Side-chain swaps in a minibinder against a cohesin domain

The target was a cohesin domain-containing protein from a Marinimicrobia bacterium.

Target sequence: MIKQIFRTHLLVRFAGTVMMIFTLSCADSDYPMDNWIDVPLQELEPPAVFFNPHEINVSVGDTFAVNLYVLQVDNVAGVHLRVQYLRESLQFLDMELGELFIDAFDTLFFWDSTEASYLDVYSFYLADESTYSSGTRSIATAYFRAKNSLDSELIYLRPATRMVTPDNQPITIKSYGIAKINVN

Starting binder: MKSFRELLKELKEEIKEADSLEEIFELLAEFAEELRENFPDDPEAQRALKAIESMLRYLKESR

Predicted structure:
């Protein structure tokens, strides 16, 4: 089968991903308390999805990170996030698994960045009948490079942005936060 | 032959190298068939199969 031959190249990309994880500090200095205060200013009614930080100031050429977050969700076993971003302003670089499913046996995590106007991100619990997550947690970290001095927003697109329970029942998302990206 | 855990690790690597969502969908479907046929008595594999089948149903409905 031809597909078995093509699969031997995955190890090289995996090693690159691991290196990127190690270069990111888990230091709390990148997440000041006033970012959490901004959730009420966006009037987010839980359960919600949002970005942290919700406003980012960078210079052209800078690489930066944005966390995709759930707010006060219950019984989550899978998520699909569709994130609009402006390719004229931002270059998408990579995505890392967040902490939403940190207690899972394993997680299937992948994204599709081929569309011109949005990014699709998928994360699902595997292998444990009782595995699910609740609370306020990061789903994933998205990495971008600022290409141009052009302000833009990150927006969760509906209806594609969805969350499901272990029984594949939809979870109502009541509100959607926005991230503002200011590039100077 | 390969264990469930080894097959899962390989699947995750293949997903990272995939060039499209449709290719990922095909990889998930092939993996599900592998678990169904070759791991019918492995509870961990069967729970993963249930999760993957649910994900595949979701992906088909969202297209």
């Amino acid at each position: 089968m031809i597909k078995q031959i093509f699969r031997t190249h995955l190890l090289v990309r995996f090693a690159g991903t691991v290196m990127m994880i190690f270069t990111l500090s888990c230091a709390d200095s990148d997440y000041p308390m006033d970012n959490w205060i901004d959730v009420p200013l966006q009037e987010l009614e839980p359960p919600a999805v949002f970005f942290n930080p919700h406003e980012i100031n960078v210079s052209v050429g800078d690489t930066f990170a944005v966390n995709l977050y759930v707010l006060q969700v219950d019984n989550v076993a899978g998520v699909h996030l569709r994130v609009q971003y402006l390719r004229e302003s931002l270059q998408f670089l990579d995505m890392e698994l967040g902490e939403l499913f940190i207690d899972a046996f394993d997680t299937l995590f992948f994204w599709d960045s081929t569309e011109a106007s949005y990014l699709d991100v998928y994360s699902f619990y595997l292998a444990d009948e009782s595995t699910y997550s609740s609370g306020t947690r990061s789903i994933a970290t998205a990495y971008f490079r600022a290409k141009n001095s052009l302000d833009s927003e990150l927006i969760y697109l509906r209806p594609a942005t969805r969350m499901v329970t272990p029984d594949n029942q939809p979870i109502t998302i009541k509100s959607y936060g926005i991230a503002k990206i200011n590039v100077n | 032959m390969k264990s469930f855990r080894e097959l899962l690790k390989e699947l995750k690597e293949e997903i990272k190298e995939a060039d499209s969502l449709e290719e990922i969908f095909e990889l998930l479907a092939e993996f599900a068939e592998e678990l169904r046929e070759n791991f019918p008595d492995d509870p961990e594999a069967q729970r993963a199969l249930k999760a993957i089948e649910s994900m595949l149903r979701y992906l088909k409905e969202s297209r």

All structures and binding outcomes described here were computed predictions, not measurements.

The first step, S54A/Y58W, altered the binder's third helix, where Ser54 hydrogen-bonded to target Asn168 and Tyr58 to target His80 and the Ala160 backbone. The variant ranked better and became the best design so far. Ala54 still touched Asn168, while Trp58 spread across target Gly78, Val79, His80, Phe124, Arg162, Met163 and Val164. The broader ring probably repaid the lost hydrogen bonds, although neither swap was tested alone.

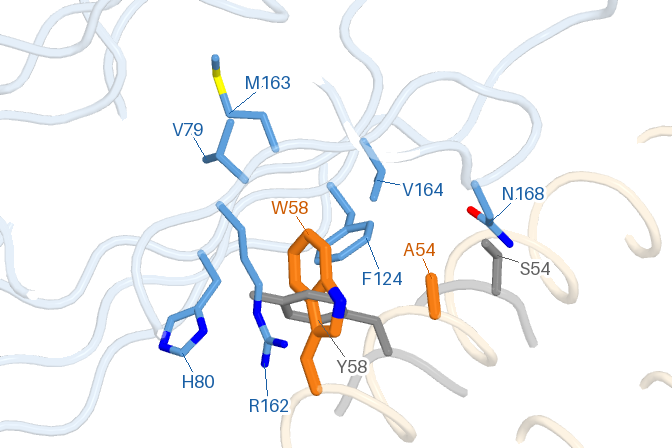
Y58W/S54A near target His80, Phe124, Arg162 and Asn168, with old side chains gray, new ones orange and target residues blue. These views use one predicted model apiece and draw its polar contacts as dashes; the text goes by what most predictions agree on, which may be fewer bonds.

Next came K16Y/D19W. Binder Lys16, in the first helix, only grazed target Lys3, and Asp19, in the following loop, had no lasting contact. This design ranked worse and was dropped. Tyr16 brushed target Lys3, Gln4 and Arg7, and Trp19 reached target Met1, perhaps too little burial to justify two aromatic rings in place of charges.

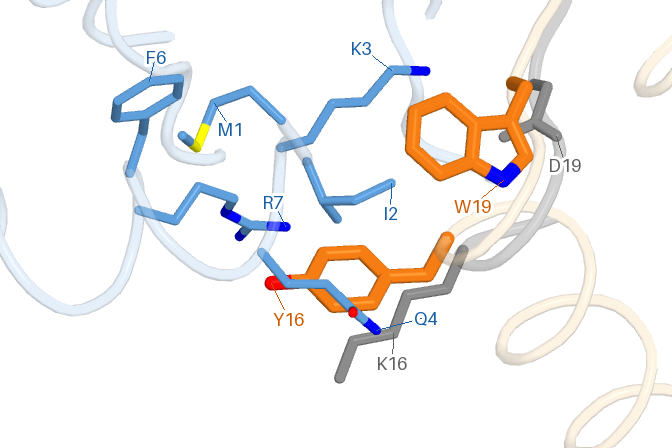
K16Y/D19W beside target Met1, Lys3, Gln4 and Arg7.

K12Y/E44M replaced binder Lys12, salt-bridged to target Asp106, and Glu44, which lay against target Phe105 near the like charge of Asp128. The pair ranked far worse, and the binder could no longer be placed reliably. Losing the salt bridge may have outweighed any relief from repulsion.

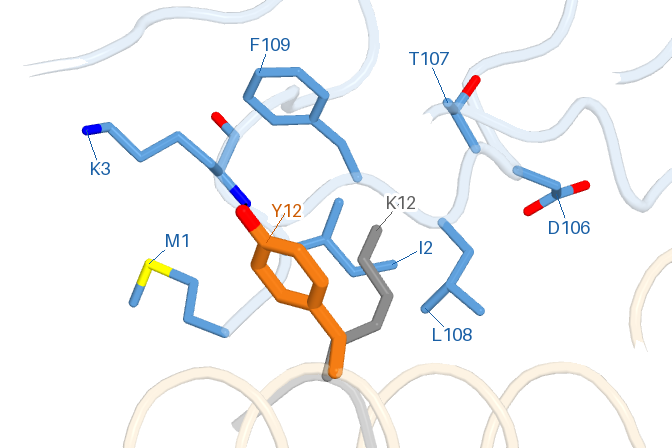
K12Y near target Asp106, Thr107 and Leu108.

In R5K/L8F, both swaps fell in the binder's first helix, where Arg5 touched target Phe105 and Leu8 touched Phe105, Asp106 and Leu126. The result ranked worse. Lys5 kept its contact, but Phe8 traded Phe105 for target Leu108 and the binder shifted, suggesting that the ring was too bulky.

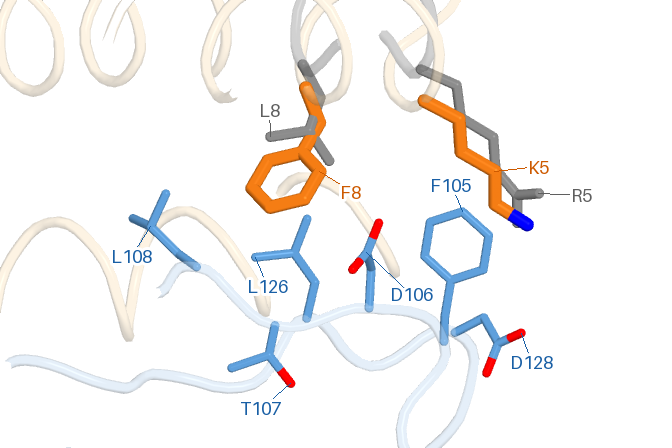
L8F/R5K among target Phe105, Asp106, Leu108 and Leu126.

The fifth step was L21F/E61D. Leu21, in the binder's second helix, rested on target Phe110, Asp112 and Tyr122, while binder Glu61 formed a salt bridge with target Arg162. This variant ranked worse. Phe21 retained only Tyr122 and Asp61 scarcely reached Arg162, so either loss could have been responsible.

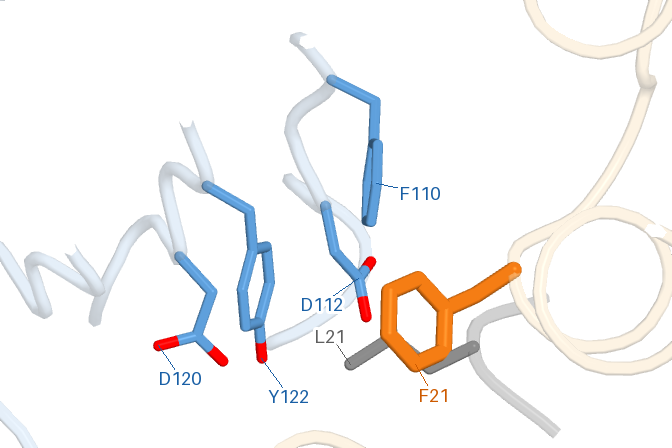
L21F near target Phe110, Asp112 and Tyr122.

L8A/E30D shortened binder Leu8, still against target Phe105, Asp106 and Leu126, and binder Glu30, which had no stable partner on the target. The design ranked better, and both swaps were carried forward. Ala8 only skimmed Phe105 and Leu126, and Asp30 remained out of contact. The contacts did not explain the gain, though reduced crowding at position 8 would also fit the result with phenylalanine.

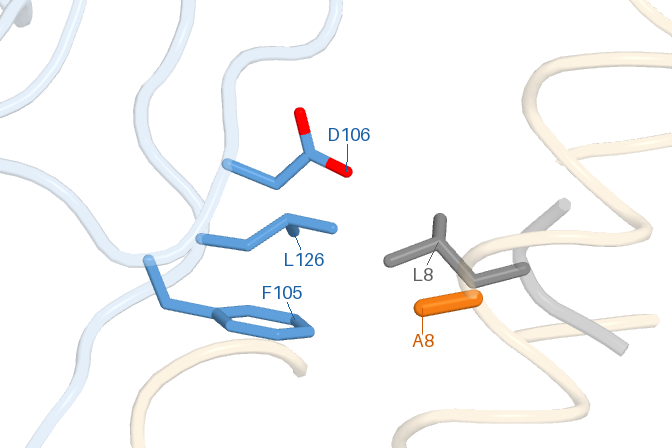
L8A beside target Phe105, Asp106 and Leu126.

K12M/M55F exchanged binder Lys12, the partner of target Asp106, and Met55, which lay on target Leu108, Phe110 and Phe124. It ranked far worse, with no dependable binding position. Both uncharged replacements for Lys12 had now accompanied a large decline, pointing to the salt bridge, although a crowded Phe55 could also have contributed.

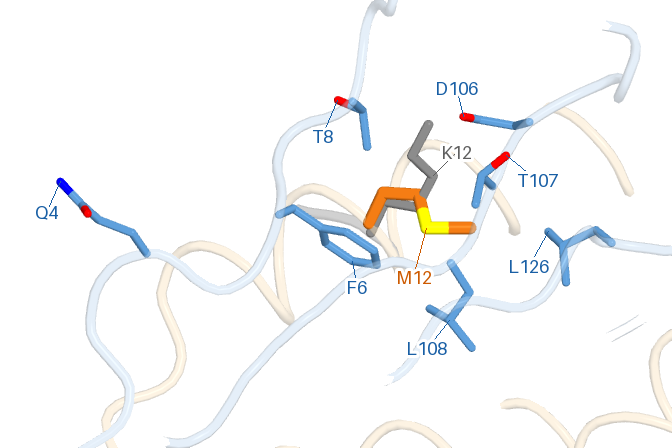
K12M near target Asp106, Leu108 and Leu126.

The eighth step, I15V/R47K, involved binder Ile15, on target Phe110, and Arg47, which touched target Glu129 and hydrogen-bonded to the Asp128 backbone. It ranked about the same and was not kept. The binder shifted, Val15 met both Leu108 and Phe110 of the target, and Lys47 formed a salt bridge with Glu129. These conservative swaps apparently exchanged contacts of similar worth.

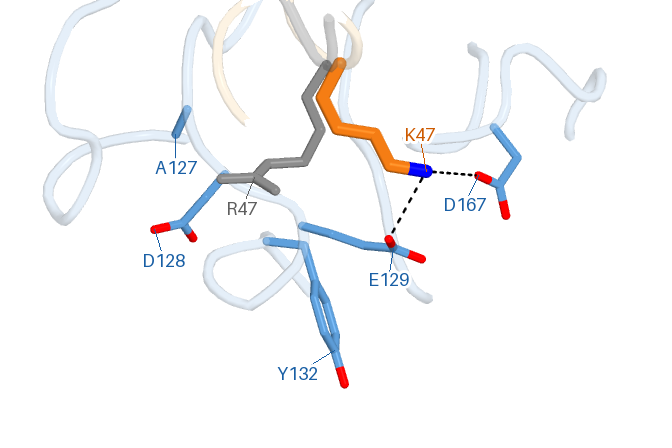
R47K beside target Asp128 and Glu129.

I15V/M55A trimmed two binder residues on one hydrophobic patch, Ile15 against target Phe110 and Met55 against target Leu108, Phe110 and Phe124. Ranking better, it became the best design so far. Val15 touched Leu108 and Phe110, Ala55 kept only Phe124, and binder Leu28 gained Leu108. Smaller side chains may have let the helices settle. The preceding step hinted that M55A mattered more, without isolating it.

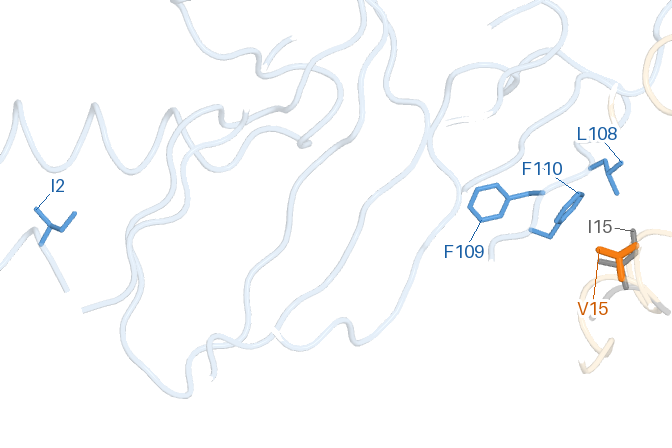
I15V against target Leu108 and Phe110.

L28I/E61G then changed Leu28, in the binder's second helix against target Leu108 and Phe110, and Glu61, paired with target Arg162. The outcome ranked far worse and left the binder's placement uncertain. Isoleucine branches closer to the backbone and may have packed poorly, while glycine removed the charge and tends to weaken helices.

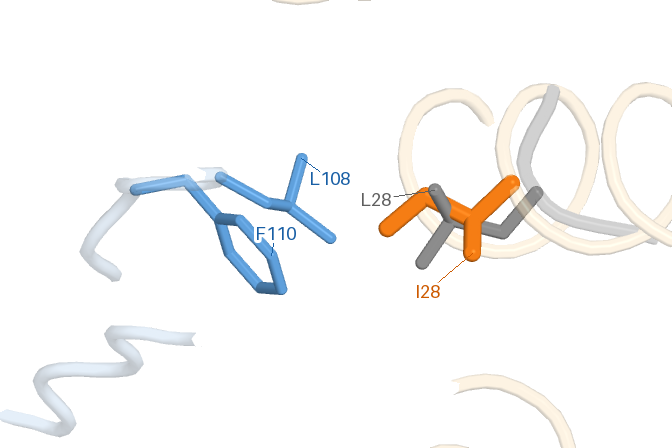
L28I, with the variant overlaid on the earlier design's pose, near target Leu108 and Phe110.

L28F/E61Y put aromatic rings at the same binder positions, replacing the leucine on target Leu108 and Phe110 and the glutamate bridging to Arg162. It ranked far worse, again without a trustworthy arrangement. Both steps had removed the leucine and the acid together, so their effects could not be separated.

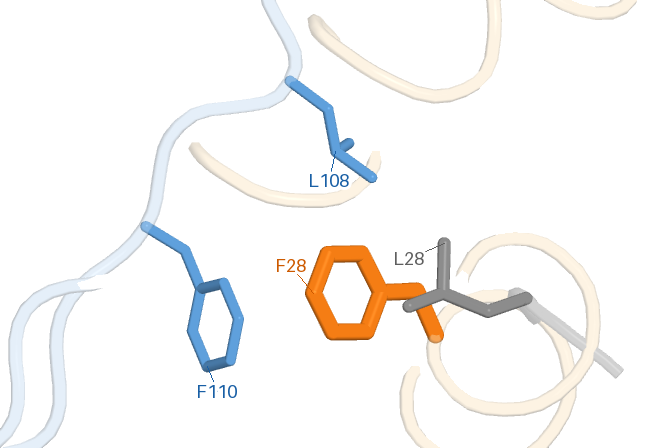
L28F near target Leu108 and Phe110.

The twelfth step, A51I/E61D, altered binder Ala51, which touched only target Phe124, and Glu61, still paired with target Arg162. This combination ranked better and was adopted. Ile51 reached target Ala77, Phe124, Leu126 and Pro166, plausibly filling a hydrophobic hollow. Asp61 held the salt bridge this time, and binder Arg57 gained a hydrogen bond to target Asn168.

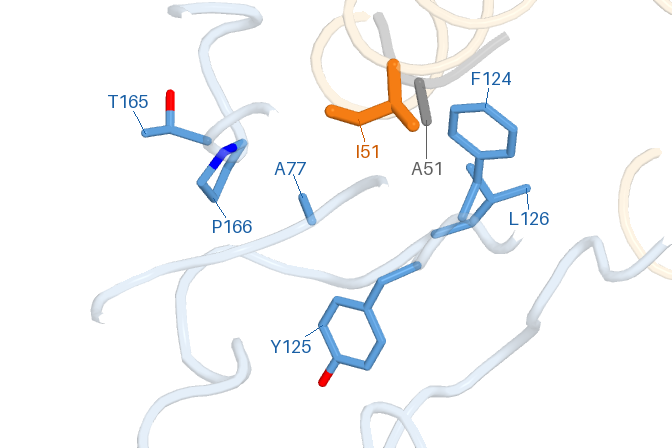
A51I among target Ala77, Phe124, Leu126 and Pro166.

R47N/W58Q replaced binder Arg47, against target Glu129, and Trp58, which covered the target strands around His80, Phe124 and Arg162. The design ranked far worse. Asn47 hardly met the target and Gln58 retained only Phe124. Losing the broad ring was the likeliest cause, though a positive charge beside an acidic loop went with it.

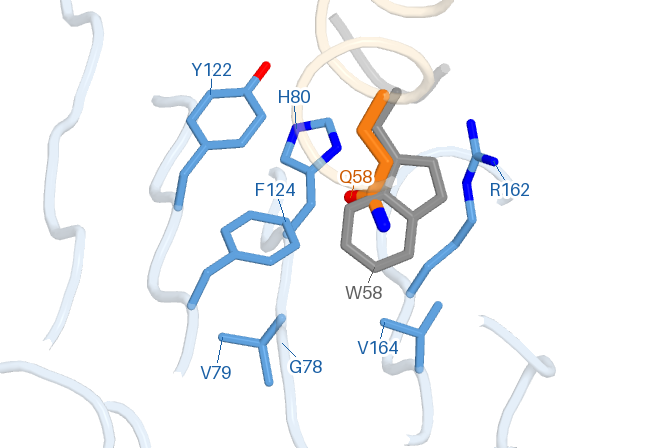
W58Q near target His80, Phe124, Arg162 and Val164.

K60G/R63M changed Lys60 and Arg63 at the binder's C-terminal end, neither in persistent contact with the target. The variant ranked about level with the best design so far, which stayed in place. The new residues also lay outside the interface, probably explaining the indifference.

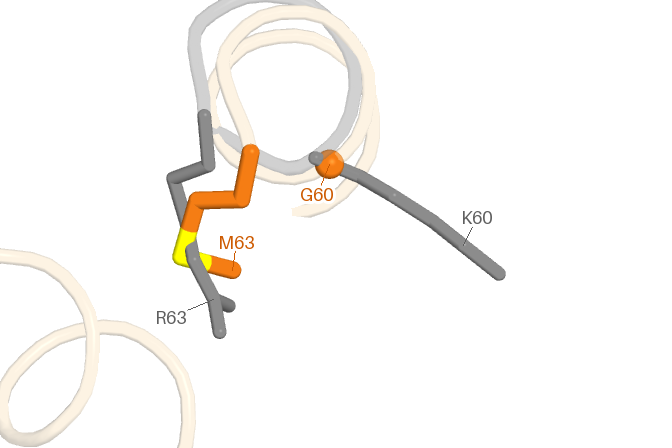
K60G/R63M, with no target residue close enough to be drawn.

In R47K/L59V, the outgoing binder residues were Arg47, against target Glu129, and Leu59, on target Phe110 and Tyr122. This pair ranked much the same and was set aside. Lys47 formed a salt bridge with target Asp128 and Val59 kept both aromatic contacts, so preserving charge and hydrophobicity seemed sufficient.

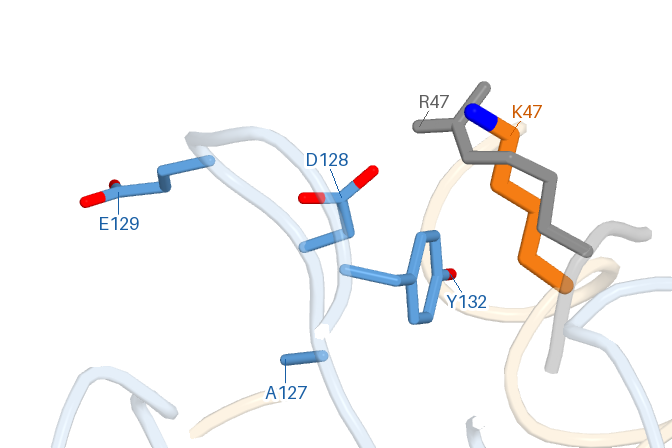
R47K beside target Ala127, Asp128, Glu129 and Tyr132.

L28F/I52P replaced binder Leu28, by now only grazing target Leu108, and Ile52, lightly touching target Leu108 and Leu126. It ranked far worse. Phe28 lay on target Leu108 and Phe110, and Pro52 on Leu126, so lost contact was no explanation. Proline probably distorted the third helix, and the larger ring may have disturbed the packing.

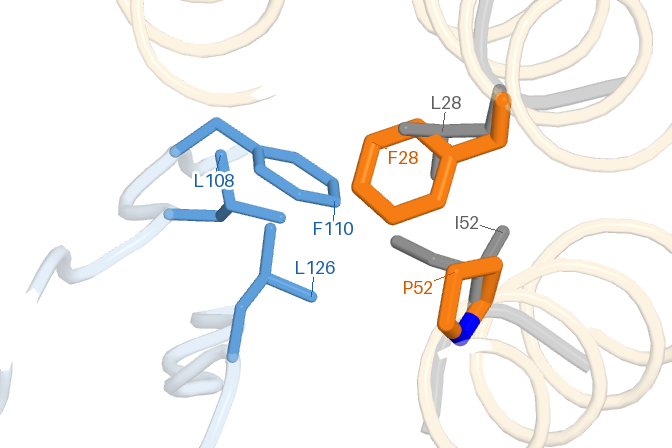
L28F/I52P near target Leu108, Phe110 and Leu126.

The best design overall came from the twelfth step and carried L8A/I15V/E30D/A51I/S54A/M55A/Y58W/E61D. It ranked far better than the starting binder, with a confidently predicted interface.

Final binder: MKSFRELAKELKEEVKEADSLEEIFELLADFAEELRENFPDDPEAQRALKIIEAALRWLKDSR

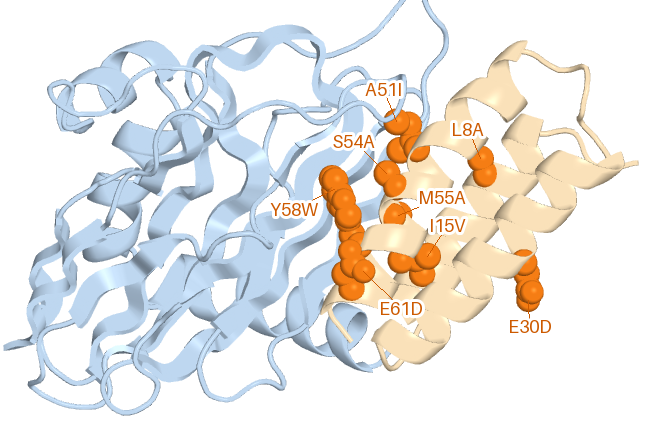
The final complex, with the target pale blue, the binder pale orange and side chains differing from the start as orange spheres.

Taken together, the predictions favored a broad aromatic at binder position 58, over the target strands bearing His80 and Arg162, and a branched hydrophobic residue at 51, between target Ala77, Phe124, Leu126 and Pro166. Against target Leu108, Phe110 and Tyr122, they favored aliphatic side chains at binder positions 15, 21, 24, 28 and 59, with small alanines at 8 and 55. Around this core, the preferred designs kept binder Lys12 opposite target Asp106, an acid at 61 opposite target Arg162, and arginine or lysine at 47 beside target Asp128 and Glu129.

Because swaps came in pairs, each preference remained an inference. The predictions disfavored designs that neutralized binder position 12 or 61, put phenylalanine at 8, 21, 28 or 55, added aromatics at peripheral positions 16 and 19, gave up Leu28 or Trp58, or placed proline within the third helix.